Researcher: The target is the tail assembly chaperone from Enterobacterales.

Target sequence: MAKKVCFNPNPTFSIPVMIPRAGDDDGELIITFKNKQRAELEALEKALSEKLAAQREENKFTNEPTADYLMEICQGWELPEEFNRDNVITLLENYARAFDSISSAYTREMMAIREKN

Starting binder sequence: MFKDYLEVVDFLKSKKEKPDKEELAEVFKVLAENFGLDPNDFTEEEAEEIVDKAFEIVKADENGDLPYGTIQRKIAEEFEKVVKRKRSQ

Modelled complex:
């Protein structure tokens, strides 16, 4: 049964994200994301890109800017560990492609060009 | 053959010149399927338009500062343009 469109969307949505793992199959991580308007998302992306460029200029390569971005767009995850900045940084350090997978899954869902069956 | 969107972006970043015809077909298939679209619903010209734009987006990011999610959003916008054009015809 098709659900009715509301003027205000749900504040969050949850989707599985496939995280590449060294020497193993992709792992599934269910993340609860915050629903944001496109202009707000674009501003967060620009801010992140600028921080990454600044890190490159300083020859500094940490997961602090990427974790800060995830704290802005995510509300939680289905892991036993608490969802907080320190644990997000640790996740990104443990799984080198996790940020790419999470950020891509978010924008794929936010753009919503696909038809769900 | 590409496993997913991440491998397609990795491939495009590694290329010095735009994809040839065979590579273009493989790239387009993954990009369309990534957005839940059927690649067979697009003409060769539409596929070339999208893959050329995807390549431009990736190569304009000379220093690799653009997150893969931002690249995906920009590619999705190009798909939106093509889909809207098809529906208006």
């Amino acid at each position: 049964m098709a659900k009715k469109v509301c003027f205000n969307p749900n504040p969050t949505f949850s989707i599985p994200v496939m995280i590449p793992r060294a020497g193993d199959d992709d792992g599934e991580l269910i993340i609860t994301f915050k629903n944001k308007q496109r202009a707000e998302l674009e501003a967060l992306e620009k801010a992140l890109s600028e921080k990454l460029a600044a890190q490159r200029e300083e020859n500094k390569f940490t997961n602090e800017p990427t974790a800060d971005y995830l704290m802005e767009i995510c509300q939680g995850w289905e892991l036993p560990e608490e969802f907080n900045r320190d644990n997000v940084i640790t996740l990104l350090e443990n799984y080198a492609r996790a940020f790419d997978s999470i950020s891509s899954a978010y924008t794929r869902e936010m753009m919503a060009i696909r038809e769900k069956n | 053959m590409f496993k997913d969107y991440l491998e397609v972006v990795d491939f495009l970043k590694s290329k010095k010149e735009k994809p040839d015809k065979e590579e273009l077909a493989e790239v387009f298939k993954v990009l369309a399927e990534n957005f839940g679209l059927d690649p067979n619903d697009f003409t060769e010209e539409e596929a070339e338009e999208i893959v050329d734009k995807a390549f431009e987006i990736v190569k304009a990011d000379e220093n690799g500062d653009l997150p893969y999610g931002t690249i995906q959003r920009k590619i999705a916008e190009e798909f939106e343009k093509v889909v809207k054009r098809k529906r208006s015809q």

Modeller: Every structure and every effect on binding here is a computed prediction, not a measurement.

Researcher: With the starting binder as the template, what does K15N+F35A+D65P+G69L do?

Modeller: It is predicted to weaken binding greatly. In the binder's helix 4, Gly69 hydrogen-bonds through its backbone to target Ser103 and Thr107, whereas Leu69 lies against target Arg38, Leu41, Glu45 and Met111 in a different pose. Leucine may be too bulky for the original fit. Ala35 and Pro65 also give up contacts, so the blame may be shared.

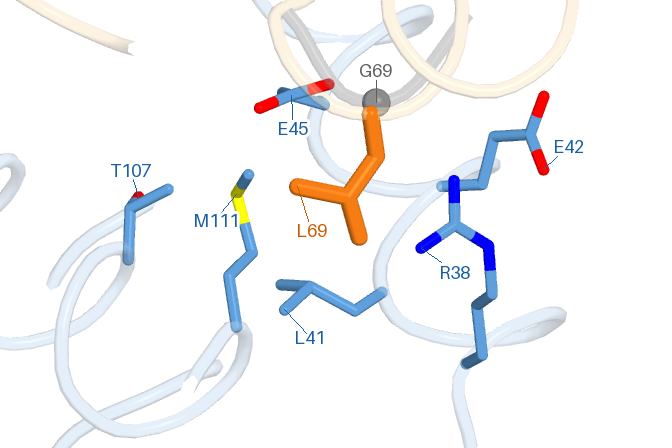
G69L near target Arg38, Leu41, Glu45 and Met111, with the old binder laid onto the new pose (old side chain gray, new orange, target residues blue). In every panel, a dashed line is a polar contact in that particular model; the description keeps to bonds found in a majority of the models.

Researcher: How does D10E+L66Y+E77I+E80S fare?

Modeller: It scores far below the template, and the binder cannot be placed reliably. The mutations alter Asp10 and Glu80, which had formed salt bridges with target Arg97 and Arg38 respectively, but without a dependable structure the cause stays open.

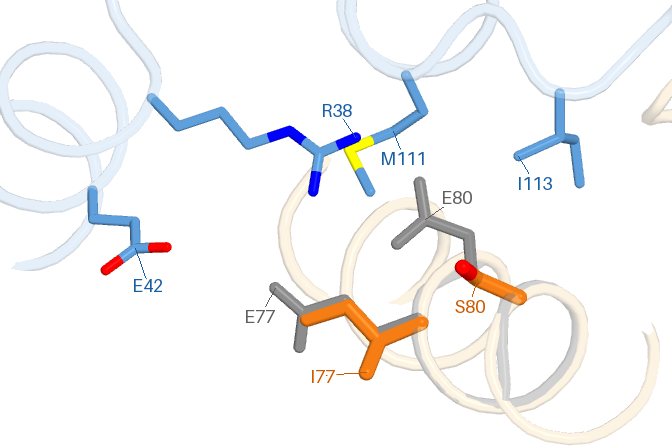
E80S and E77I near target Arg38, Glu42 and Ile113, with the variant laid onto the template's pose.

Researcher: And N34E+D65P+Y68F+A76F?

Modeller: The modelled interface deteriorates sharply. Glu34 gains a salt bridge to target Arg108, and Phe76 reaches target Ile113. However, Pro65 loses its loop's salt bridge to target Arg56, and binder Gly69 and Gln72 each lose a hydrogen bond, suggesting that helix 4 sits less well.

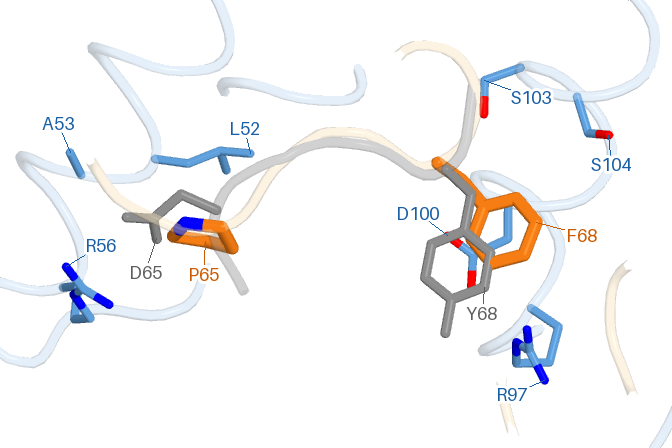
Y68F and D65P with target Leu52, Arg56 and Asp100.

Researcher: What comes of L66E+G69S?

Modeller: This pair outperforms the template in silico and replaces it. Loop residue Leu66 only grazed target Ser49, whereas glutamate hydrogen-bonds to it. Ser69 rests against target Ser103, apparently small enough for the close approach that glycine allowed. Either mutation could supply the gain.

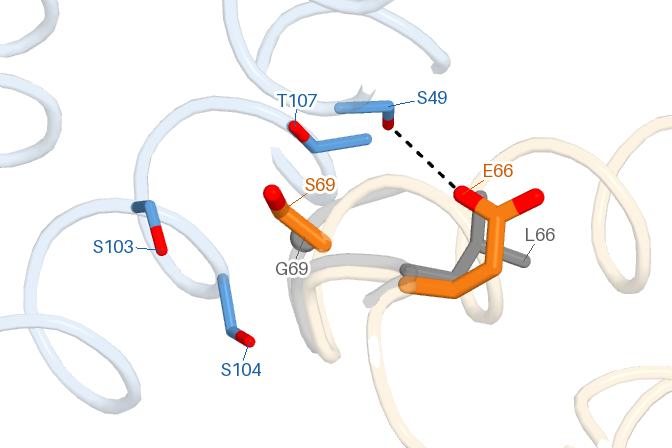
G69S and L66E with target Ser49, Ser103 and Thr107.

Researcher: What about F35Q+L37D?

Modeller: It is predicted to impair binding severely. Binder Phe35, in helix 2, and Leu37, in the following loop, both covered target Ile113. Gln35 hardly reaches it, and Asp37 instead makes a backbone hydrogen bond to target Lys116. Polar side chains probably make poor partners for that hydrophobic isoleucine.

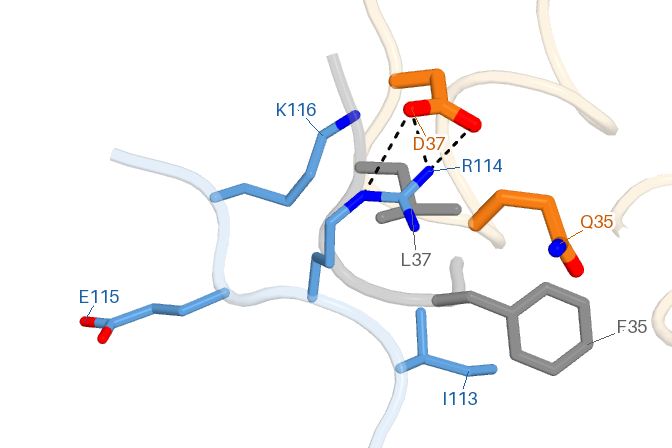
L37D and F35Q with target Ile113, Arg114 and Lys116.

Researcher: How does the trial of D65E+V83L turn out?

Modeller: It scores about level with the template, so neither mutation is kept. Glu65 preserves the negative charge and the salt bridge to target Arg56, while Leu83, in helix 4, only brushes target Ile113 and Glu115.

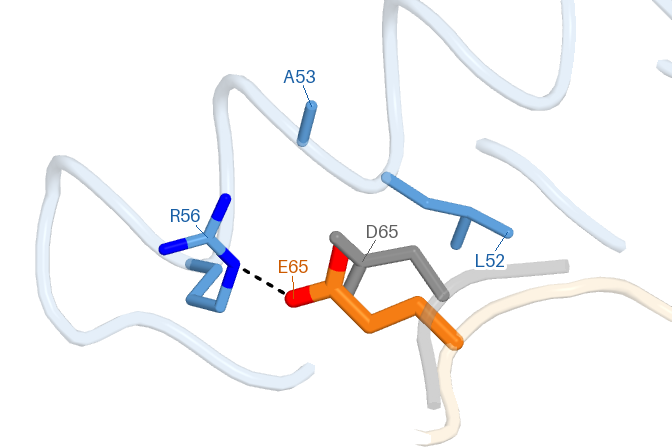
D65E with target Ala53 and Arg56.

Researcher: What happens with N34Q+D41H+R73N+R87W?

Modeller: The variant underperforms in silico. Arg73, in binder helix 4, formed salt bridges with target Glu42 and Glu45 and lay against Met111. The shorter, neutral asparagine hydrogen-bonds to Glu45 but loses both bridges. New contacts from His41 and Trp87 to target Glu115 and Lys116 apparently cannot compensate.

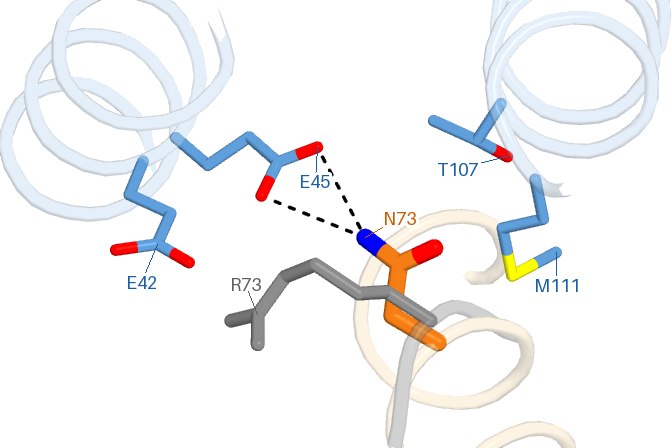
R73N with target Glu42, Glu45, Thr107 and Met111.

Researcher: And D38H+P67V+R73Q+F79W?

Modeller: That scores far below the template. Gln73 still reaches target Glu45 and Met111, but again lacks the charge for salt bridges. Val67 also leaves target Leu48 and Leu52 for Phe99, and Trp79 scarcely meets target Ile113, so position 73 need not explain everything.

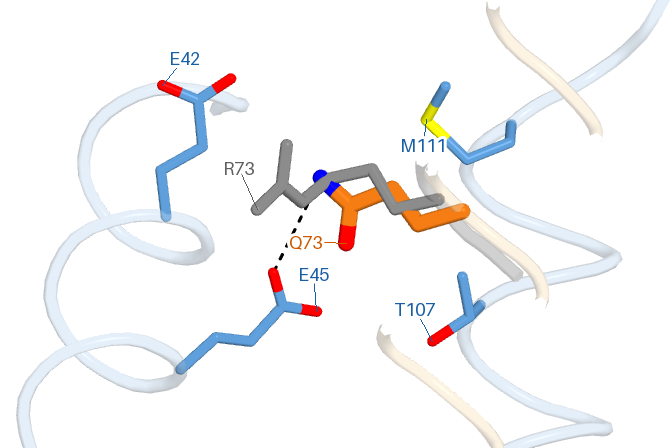
R73Q with target Glu42, Glu45, Thr107 and Met111.

Researcher: What does Y5N do?

Modeller: It is predicted to weaken binding. Tyr5, in binder helix 1, leaned on target Ser104, while asparagine makes no lasting contact. The smaller side chain probably cannot span the gap that the ring filled.

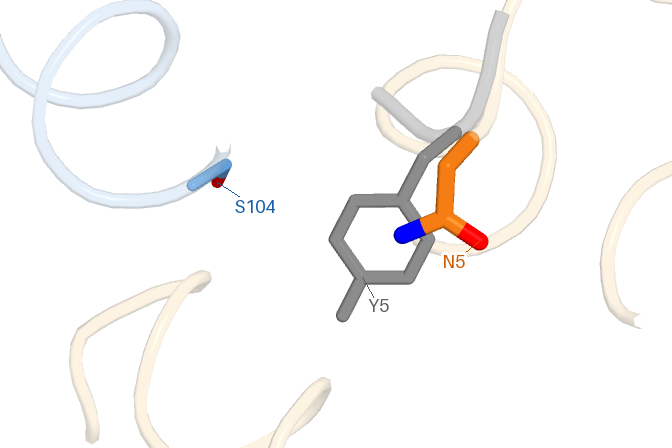
Y5N with target Ser104.

Researcher: How about L6V+L37Q+D38R+A76I?

Modeller: The modelled interface deteriorates. In helix 1, Leu6 touched target Arg97 and Asp100, but the shorter valine reaches only Asp100. Gln37 loosens the contact with target Ile113, while Ile76 still meets target Met111. Lost packing is a plausible cause, though no mutation is isolated.

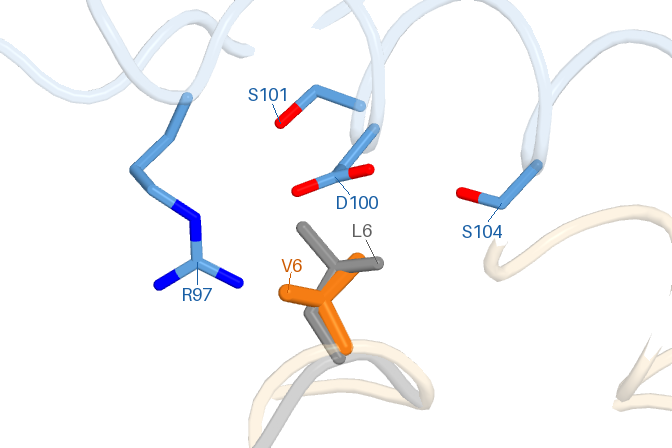
L6V with target Arg97 and Asp100.

Researcher: What is the result for N63Y?

Modeller: It is predicted to improve binding, and this variant becomes the template. Both asparagine and tyrosine at this loop position lie against target Arg56. The aromatic ring may offer a broader surface to arginine's flat, charged group, although the contacts alone do not establish that.

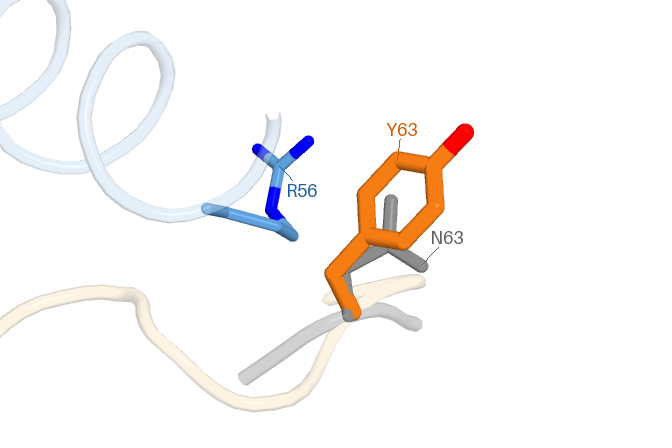
N63Y with target Arg56.

Researcher: What does K3L+E77M+E80L+R87H give?

Modeller: It underperforms badly in silico. Leu80 keeps the contact with target Ile113 but loses the salt bridge to Arg38, and Leu3 loses the one to target Asp26. Met77 removes a negative charge near target Glu42, but any relief seems outweighed.

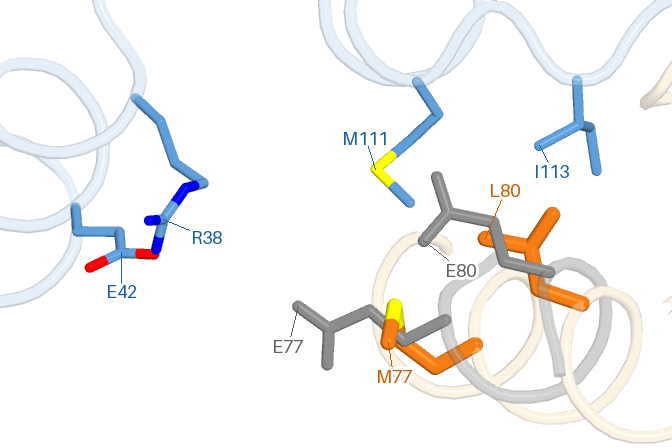
E80L and E77M with target Arg38, Glu42 and Ile113.

Researcher: And N34K+Y68N?

Modeller: It scores far below the template, with no trustworthy binding arrangement. Lys34 would put a positive charge near target Arg108, and Asn68 removes the ring that rested on target Asp100. Either could matter, but that is inferred from the template alone.

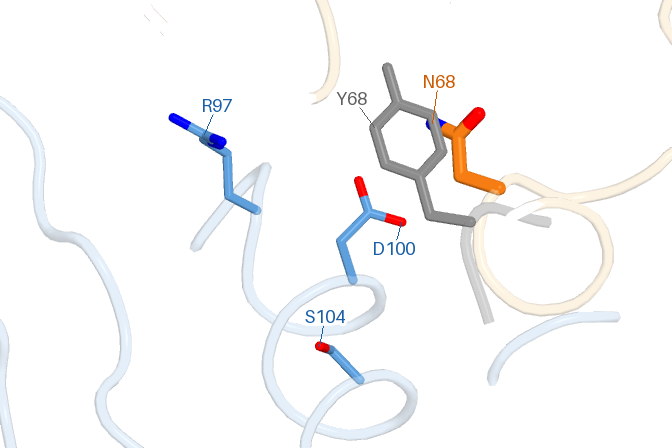
Y68N with target Arg97, Asp100 and Ser104.

Researcher: How does N34D+F35V+Y68K+V83L fare?

Modeller: The modelled interface improves, and all four mutations enter the template. Asp34 forms a salt bridge with target Arg108, which asparagine only skimmed, and Lys68 turns the contact with target Asp100 into another. Val35 stays against target Ile113 and adds a hydrogen bond between their backbones, while Leu83 also meets Ile113. Matched charges and hydrophobic cover plausibly help, but the credit cannot be divided: Leu83 appeared earlier in a level trial, and an acidic residue 34 in a much poorer one.

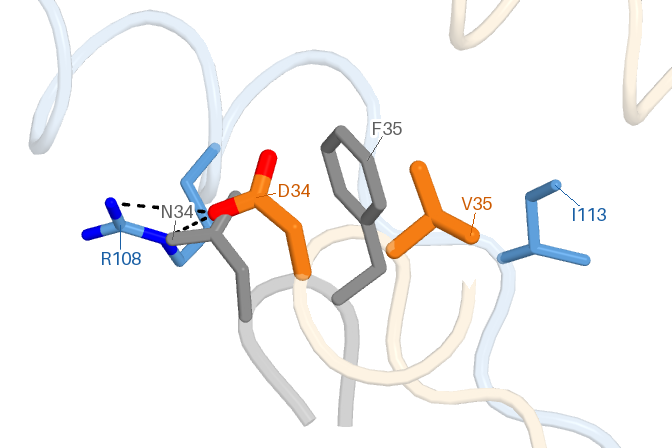
F35V and N34D with target Arg108 and Ile113.

Researcher: What happens with R73L?

Modeller: It is predicted to impair binding greatly, and no reliable pose emerges. Leucine might suit target Met111, but it cannot pair with target Glu42 and Glu45. This lone mutation shows that the prediction depends on Arg73, probably for its charge and reach, in keeping with the asparagine and glutamine variants.

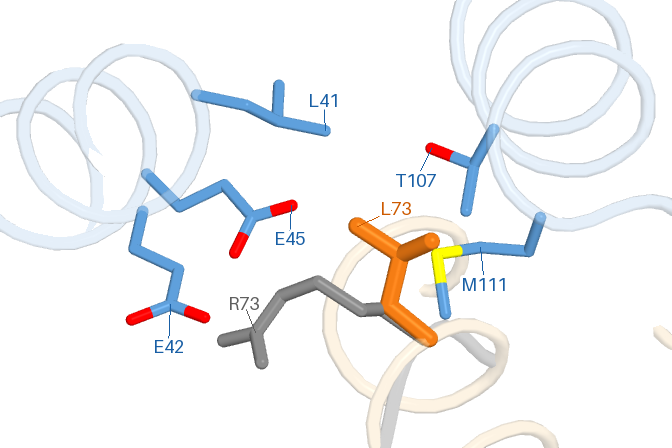
R73L near target Glu42, Glu45 and Met111, with the variant laid onto the template's pose.

Researcher: What about L37Y+D41N+Y63Q+E80H?

Modeller: This set scores below the template. His80 hydrogen-bonds to the backbone of target Met111 but gives up the salt bridge to Arg38. Tyr37 loses target Ile113, and Gln63 meets target Arg56 without an aromatic ring. Any of these could contribute.

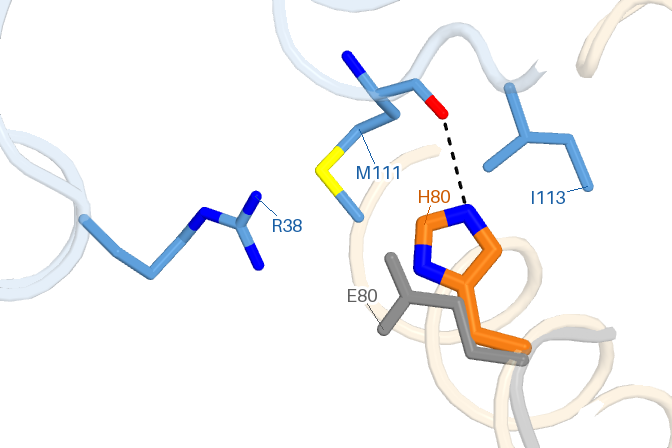
E80H with target Arg38, Met111 and Ile113.

Researcher: And L6N+L37R+Y63W+D65I?

Modeller: It underperforms in silico. Asn6 gains a hydrogen bond to target Ser104, and Arg37 a salt bridge to target Glu115. Trp63 and Ile65 both touch target Arg56, but isoleucine cannot balance its charge as aspartate did. That loss may outweigh the additions, though the contacts do not settle it.

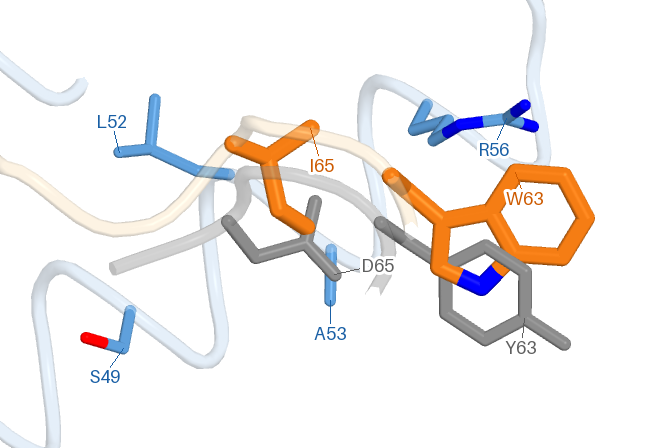
D65I and Y63W with target Ala53 and Arg56.

Researcher: Which design is best overall?

Modeller: The one carrying N34D+F35V+N63Y+L66E+Y68K+G69S+V83L. It scores far above the starting binder, and its interface is predicted with confidence.

Final sequence: MFKDYLEVVDFLKSKKEKPDKEELAEVFKVLAEDVGLDPNDFTEEEAEEIVDKAFEIVKADEYGDEPKSTIQRKIAEEFEKVLKRKRSQ

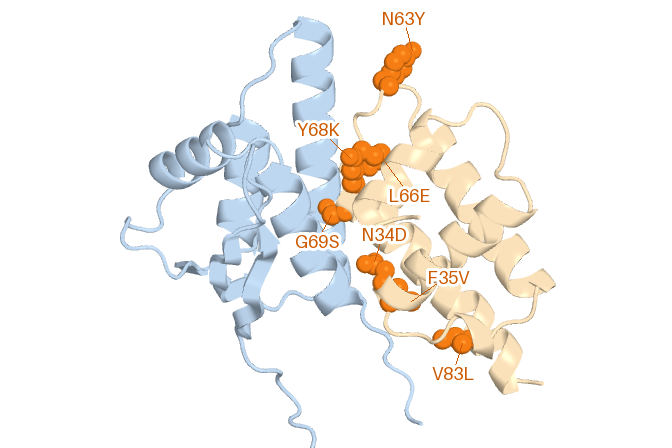
The final complex, with the target pale blue, the binder pale orange and the side chains that differ from the start as orange spheres.

Researcher: What does this target want from a binder?

Modeller: The predictions favor complementary charges along binder helix 4. Arg73, facing target Glu42 and Glu45, has the clearest support, joined by Glu80 against target Arg38 and Lys68 against target Asp100. Elsewhere, they favor Asp34 beside target Arg108, and Tyr63 with an acidic residue 65 around target Arg56.

They also favor hydrophobic side chains on target Ile113, supplied by Val35, Leu37 and Leu83, and a small residue at binder position 69, next to target Ser103. In helix 1, tyrosine is preferred to asparagine at position 5.

The changes to avoid are neutral replacements for Arg73 and, on evidence from combined mutations only, removing the acid at 65 or 80, polar residues at 35 or 37, and bulk at 69. In these predictions, new contacts elsewhere repeatedly fail to rescue designs that lose the salt bridges at binder positions 65, 73 or 80.